Biochemist: The target is an alphaproteobacterial co-chaperone DjlA N-terminal domain-containing protein: MIDRLKTWFEGHRPPEVHSTEPEIALTALLLEATDVDGSQDEEELRVAKEILARECAGSDPDELIAKAKSRMTDHHDLVGFTKILKAQYPHEDRVVLMELLWEVAYADGKIDPMEDMLLRKLAGLLYIDDRERGLARQRVEAKLRLES

The starting minibinder is: SAERHLRRLGRLAFLIYDLPEEEADELVDRALEKVSDGMSESEARRVIARYLIPELREFRRARGEEDEEELEELRRALLRGRR

Structure prediction before any mutation:
Amino acid sequence: MIDRLKTWFEGHRPPEVHSTEPEIALTALLLEATDVDGSQDEEELRVAKEILARECAGSDPDELIAKAKSRMTDHHDLVGFTKILKAQYPHEDRVVLMELLWEVAYADGKIDPMEDMLLRKLAGLLYIDDRERGLARQRVEAKLRLES
Amino acid sequence: SAERHLRRLGRLAFLIYDLPEEEADELVDRALEKVSDGMSESEARRVIARYLIPELREFRRARGEEDEEELEELRRALLRGRR
């Protein structure tokens, strides 16, 4: 149970915290795939906002980012964020979540080897094996090539 | 800036290894103090790896999570730069 995270994010409310908790966790992971300070990776942040507008249509991307940044400033918890997402999303949707993370990391057509290591770590935490991760990466690379 | 890029690299290493943020910030700050303004990125990355990898190894050893193969992969990723 993720009692401390639930309490922290929703004004210490009980487990009835609703639709924003998984969206905040997704936002936090998207931000980890970018430069948290944002200055060198403005394109990655722009892509992250587009993803949030599309995938979290009931929420304001800027509010989600502010909430996620607040949680990340106080505590970086990849395990906690991925646990929330595993509880909310079945396996197939978690593969889609990985594709979103790759899309952000590749926003300017390049990825740092350290970001690649982070994404492999996140895939493991989301219970996505190496083959599925590789296929998801290939789908994103093909998508970005067609859109360029 | 180069400093922000290098700080992010250090932060990513600690996120991968679940190091508490306060300790990570301190270690990254100390590593960055060793980086001169005139260093090339490859030189700066070598300095950062020189100071961060031993700390990460010690952190993992203290938790019984030793994995030299993973540390070597991280070291190589730190040294390679963007592709």

Structural biologist: Every structure and effect on binding here comes from computation, not experiment.

Biochemist: Which way does predicted binding move with F14R+A77R?

Structural biologist: Upward, making this variant the parent. In helix 4, the binder's Arg77 keeps alanine's contact with target Pro113 and adds a salt bridge to Asp116, despite nearby Arg120. That pairing plausibly helps, though helix 1 changes too, with Arg14 grazing target His75.

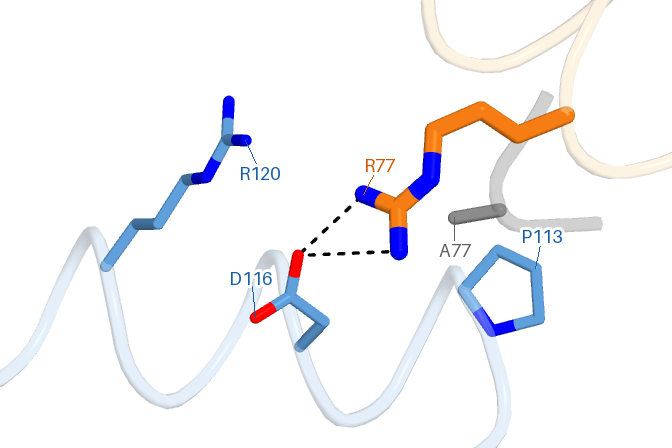
A77R beside Pro113, Asp116 and Arg120, with the old side chain gray, the new orange and target residues blue. Dashes in these pictures mark polar contacts in a single prediction; the text goes by what most predictions agree on, which may be fewer bonds.

Biochemist: Is L9W+I16A predicted to out-bind the parent?

Structural biologist: Yes, and both substitutions carry forward. In helix 1, Trp9 still meets target Met114, while Ala16 gives up Met117 and Leu118 and rests against Lys121. The binder repositions, pairing its Arg4 with Asp41 and Arg8 with Asp112, so neither substitution can take sole credit.

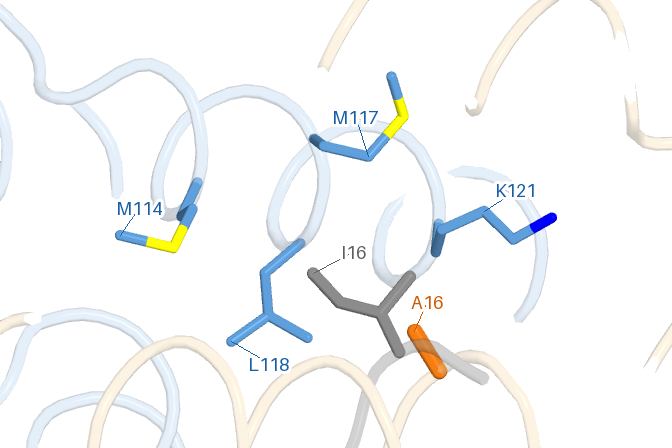
I16A near target Met117, Leu118 and Lys121.

Biochemist: Up, down or flat: what is expected of E21K+R77Y?

Structural biologist: Down, so the parent stays. Position 21, in helix 2, has no lasting contact either way. Tyr77 lies against target Pro113 but, being neutral, loses the Asp116 salt bridge, the likelier cause.

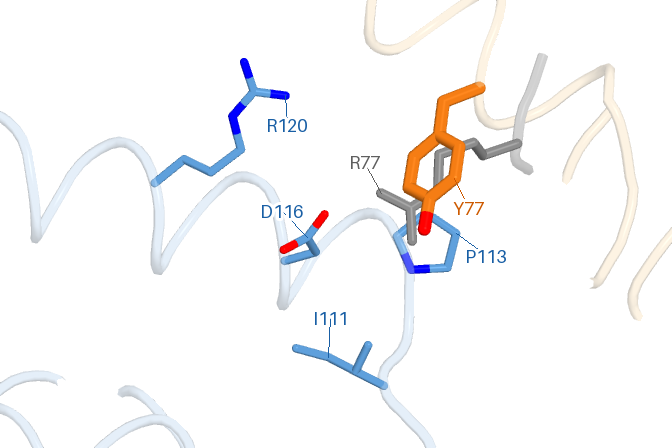
R77Y near target Pro113 and Asp116.

Biochemist: Where does R4L+H5N+R11K+L74R take modelled binding?

Structural biologist: Far downward, with no reliable placement of the binder. In the parent, Arg4 and Arg11 pair with target Asp35, His5 touches Met114, and Leu74 covers Pro113 and Met114. Lost charge pairing or a charge on that nonpolar patch could each hurt.

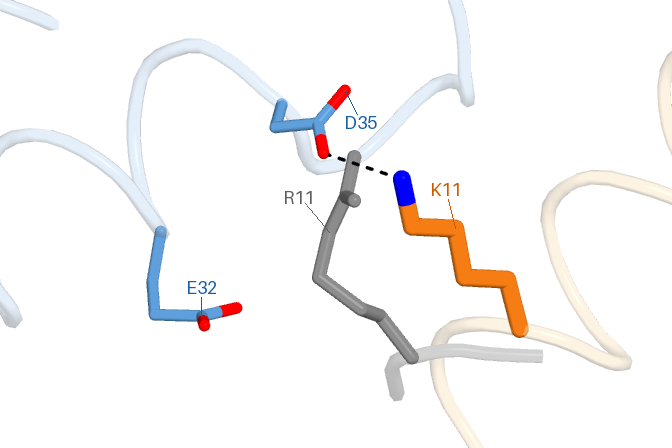
R11K near target Glu32 and Asp35.

Biochemist: Can R11N+L15V+E21I+R77Q beat the parent in the predictions?

Structural biologist: No, it falls far short, and its position is uncertain. The arginines that paired with target Asp35 and Asp116 become neutral, and Leu15, which lay against Glu32 and Leu78, is shortened. The culprit can't be singled out.

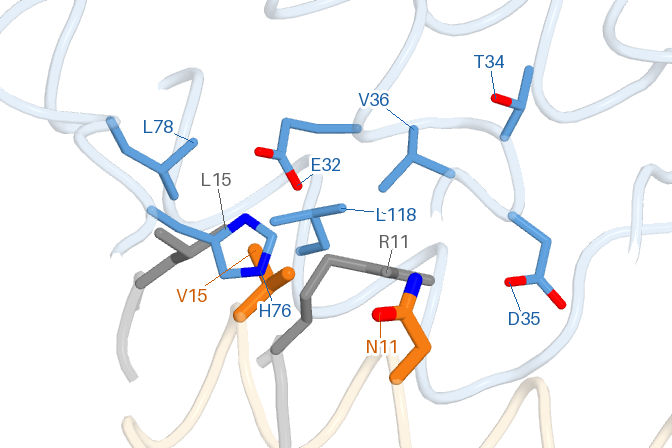
L15V and R11N near target Glu32, Asp35 and Leu78.

Biochemist: Is computed binding up, down or flat with I48W?

Structural biologist: Up, giving a new parent. Curiously, this helix 3 tryptophan only brushes target Met114, which isoleucine packed against. The binder shifts: its Trp9 hydrogen-bonds to Asp112 and Leu12 meets Glu115, while Arg4 and Arg8 release Asp41 and Asp112. The benefit may therefore be indirect.

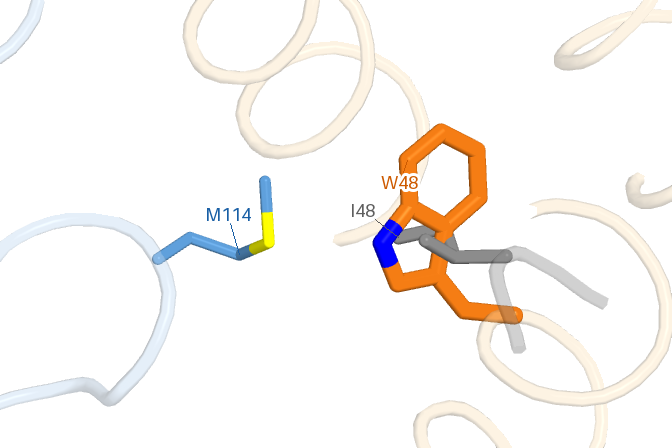
I48W beside target Met114.

Biochemist: In which direction does A16P+E41R send the prediction?

Structural biologist: Sharply downward, leaving no dependable model of the complex. The parent's Ala16 now sits against target Met117 and Leu118, and proline, lacking an amide hydrogen, may distort that end of helix 1. Arg41 might have relieved helix 3's repulsion from target Asp112, but its own effect is hidden.

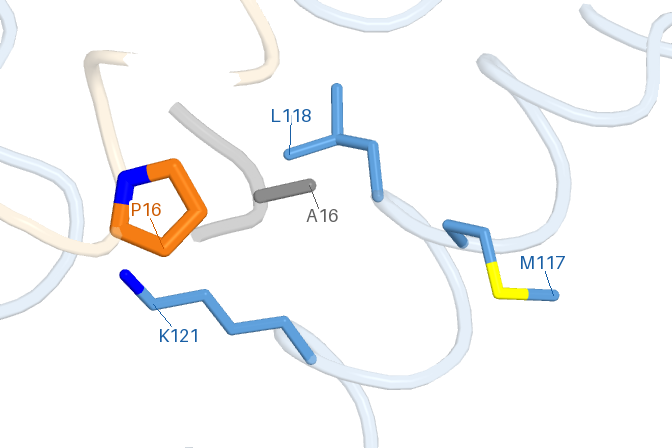
A16P, overlaid on the parent's pose, near target Met117 and Leu118.

Biochemist: Should we expect R4K+L12R to bind better than the parent?

Structural biologist: No, much worse. Lys4 gains a hydrogen bond to target Ser39's backbone. Arg12 keeps leucine's neighbours, Met114 and Glu115, and forms salt bridges with Asp112 and Glu115. However, the binder's Arg8 loses Glu115 and Leu15 loses Leu118. New salt bridges apparently don't repay disrupting the existing ones and the nonpolar packing.

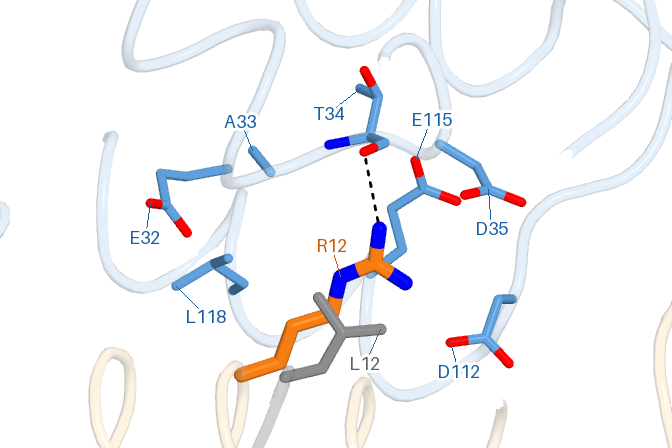
L12R near target Asp112, Glu115 and Leu118.

Biochemist: Up, down or flat for R4K+L12V+R82P+R83K, as modelled?

Structural biologist: Far down. Lys4 has no steady partner, and Val12 trades target Glu115 for Leu118. In the binder's tail, Pro82 loses arginine's salt bridge to Asp108 and hydrogen bond to Lys110's backbone. Lys83 drops a backbone hydrogen bond with Ile111 and approaches the similarly charged Arg137. Loosening the tail probably contributes.

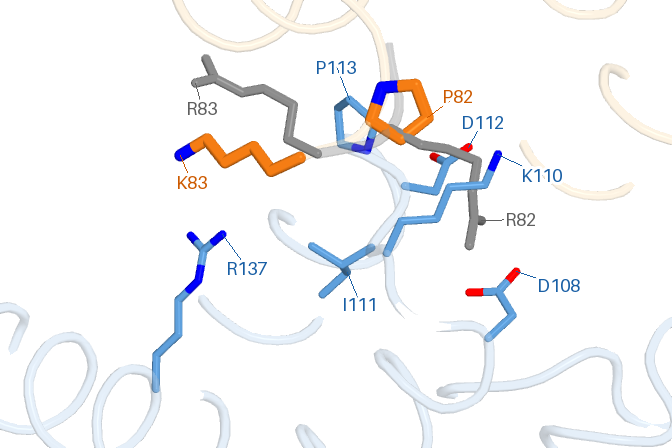
R82P and R83K near target Asp108, Lys110, Ile111 and Arg137.

Biochemist: How does predicted binding respond to R4Q+R11K+L15E+G81A?

Structural biologist: It drops steeply, and the binder can't be placed convincingly. The parent's Leu15 nestles against target Glu32, Leu78 and Leu118, so glutamate would bring charge beside an acid and nonpolar side chains. That is my main suspect, although Arg11, paired with Glu32, changes too. Positions 4 and 81 had only glancing contacts.

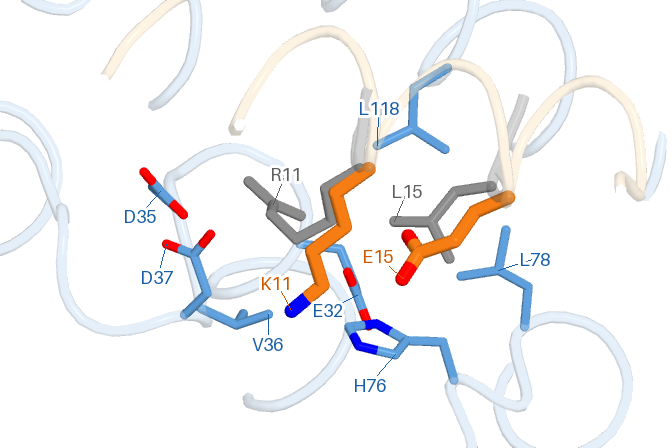
L15E and R11K, overlaid on the parent's pose, near target Glu32, Leu78 and Leu118.

Biochemist: Can R8A+A16F outdo the parent's computed binding?

Structural biologist: No, it falls well short, with no trustworthy binding mode. Alanine cannot replace the binder's Arg8 salt bridges to target Glu44 and Glu115, and Phe16 may crowd Met117 and Leu118. Either could be responsible.

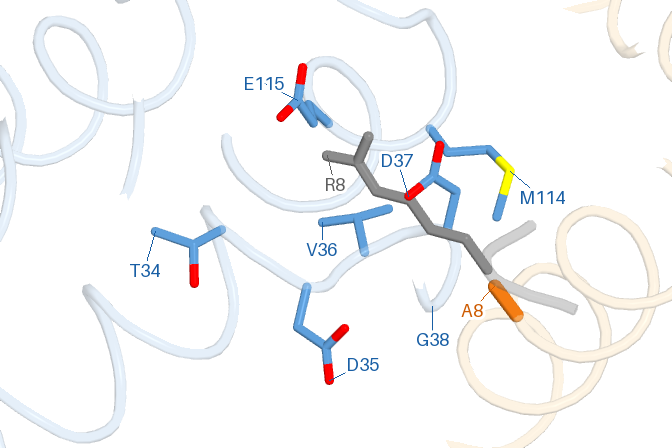
R8A near target Asp35 and Glu115.

Biochemist: And R4K alone: is the prediction up, down or flat?

Structural biologist: Essentially flat, so the parent stays. Its Arg4 merely skims target Ser39 and Gln40, and lysine holds nothing steadily. This suggests that the accompanying substitutions caused the earlier losses involving R4K.

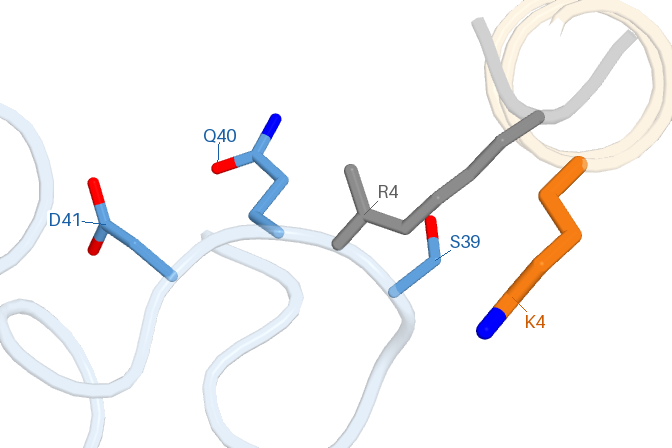
R4K near target Ser39 and Gln40.

Biochemist: Which way is binding expected to go with E41H+L78M?

Structural biologist: Downward. His41 removes a negative charge near target Asp112, and the binder's Met78 keeps leucine's contacts with Pro113 and Met114, so local contacts don't explain it. Elsewhere, its Arg45 loses Asp112 and Arg83 loses Ile111, which may matter.

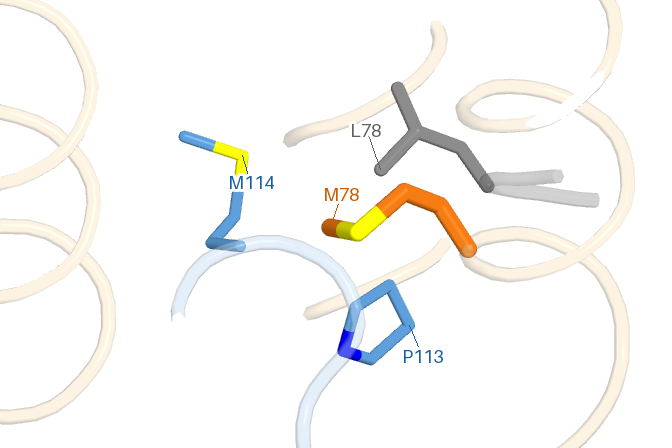
L78M beside target Pro113 and Met114.

Biochemist: Does R7F+A13S+A16S+R77N surpass the parent in the modelling?

Structural biologist: No, it trails badly. Position 7 stays out of contact, and 13 still just grazes target Met114. Polar Ser16 loosens contact with Met117 and Leu118, while Asn77 touches Pro113 but forfeits the Asp116 salt bridge. Both plausibly hurt.

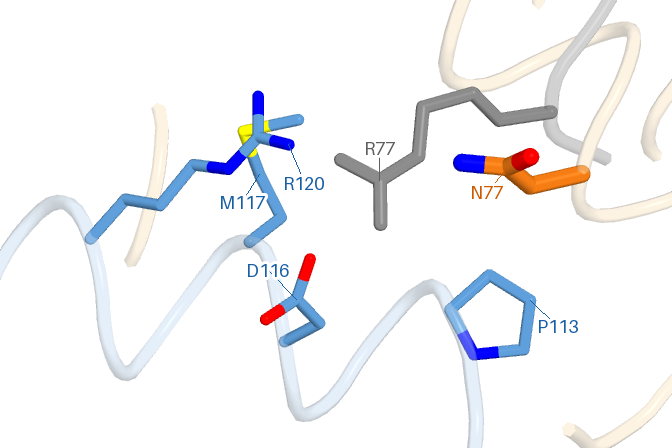
R77N near target Pro113 and Asp116.

Biochemist: Up, down or flat in predicted binding for A16I+L52I+E73D+L78V?

Structural biologist: Up, and it becomes the parent. Restored Ile16 adds target Met114 to alanine's Met117 and Leu118, and its backbone hydrogen-bonds to Lys121. The others retreat: the binder's Ile52 leaves Met114, Asp73 loses the Arg120 salt bridge, and Val78 scarcely reaches Pro113 and Met114. Meanwhile its Trp48 settles onto Met114. Ile16 may suit these new surroundings, but it isn't tested alone.

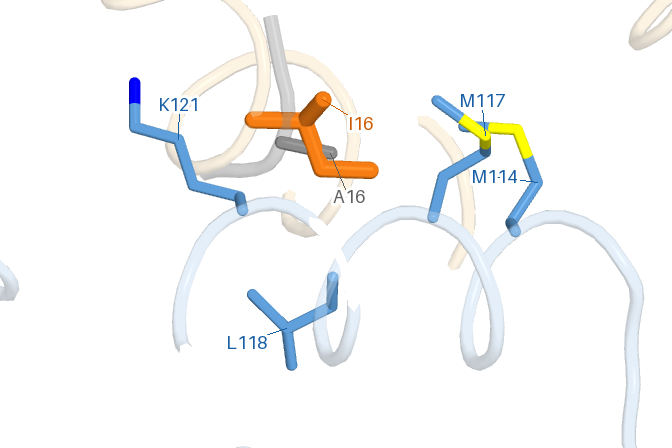
A16I among target Met114, Met117, Leu118 and Lys121.

Biochemist: Where does I16F+R45H move computed binding?

Structural biologist: A long way down. Phe16 retains target Leu118 and Lys121 but leaves Met114 and Met117. In helix 3, His45 touches Met114 and offers Asp112 a hydrogen bond instead of a salt bridge. The binder shifts, its Arg8 losing Glu115 and Leu12 losing Met114. The ring at 16 may fit poorly, though His45 could share the blame.

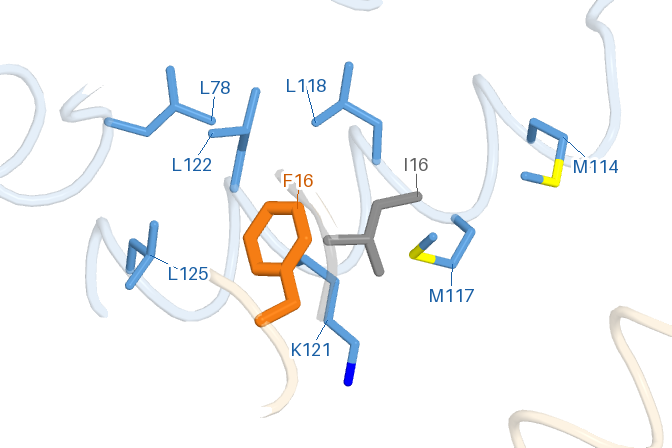
I16F near target Met114, Met117, Leu118 and Lys121.

Biochemist: Which design is best overall?

Structural biologist: The A16I+L52I+E73D+L78V variant, confidently modelled and predicted to bind far better than the start. It differs from the start by L9W+F14R+I48W+L52I+E73D+A77R+L78V: SAERHLRRWGRLARLIYDLPEEEADELVDRALEKVSDGMSESEARRVWARYIIPELREFRRARGEEDEEELEDLRRRVLRGRR

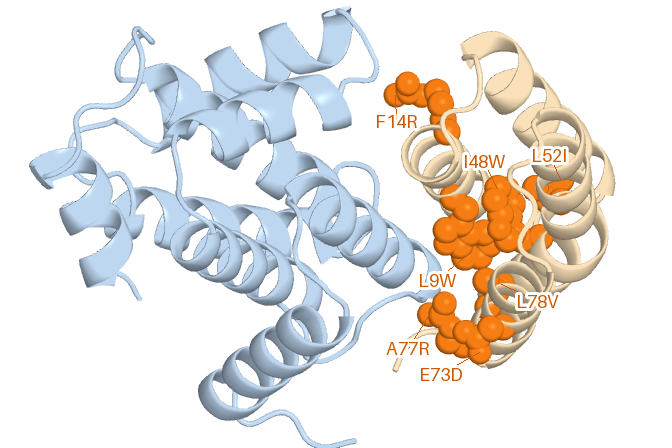
The final complex, with the target pale blue, the binder pale orange and side chains that differ from the start as orange spheres.

Biochemist: What does this target want from a binder?

Structural biologist: The predictions favor nonpolar cover over target Pro113, Met114, Met117 and Leu118, supplied by the binder's Trp9, Leu12, Leu15, Ile16, Trp48 and Leu74. Around that patch, they favor binder arginines meeting target acids: Arg8 with Glu115, Arg11 with Glu32, Arg45 with Asp112, Arg77 with Asp116, and Arg82 with Asp108, alongside the tail's hydrogen bonds to the target backbone. Binder position 4 accepts lysine, and 16 accommodates alanine or isoleucine.

They disfavor replacing those interface arginines, putting charges at binder positions 12, 15 or 74, and using proline, serine or phenylalanine at 16. Those warnings all come from combined substitutions, so each one's individual cost remains an inference.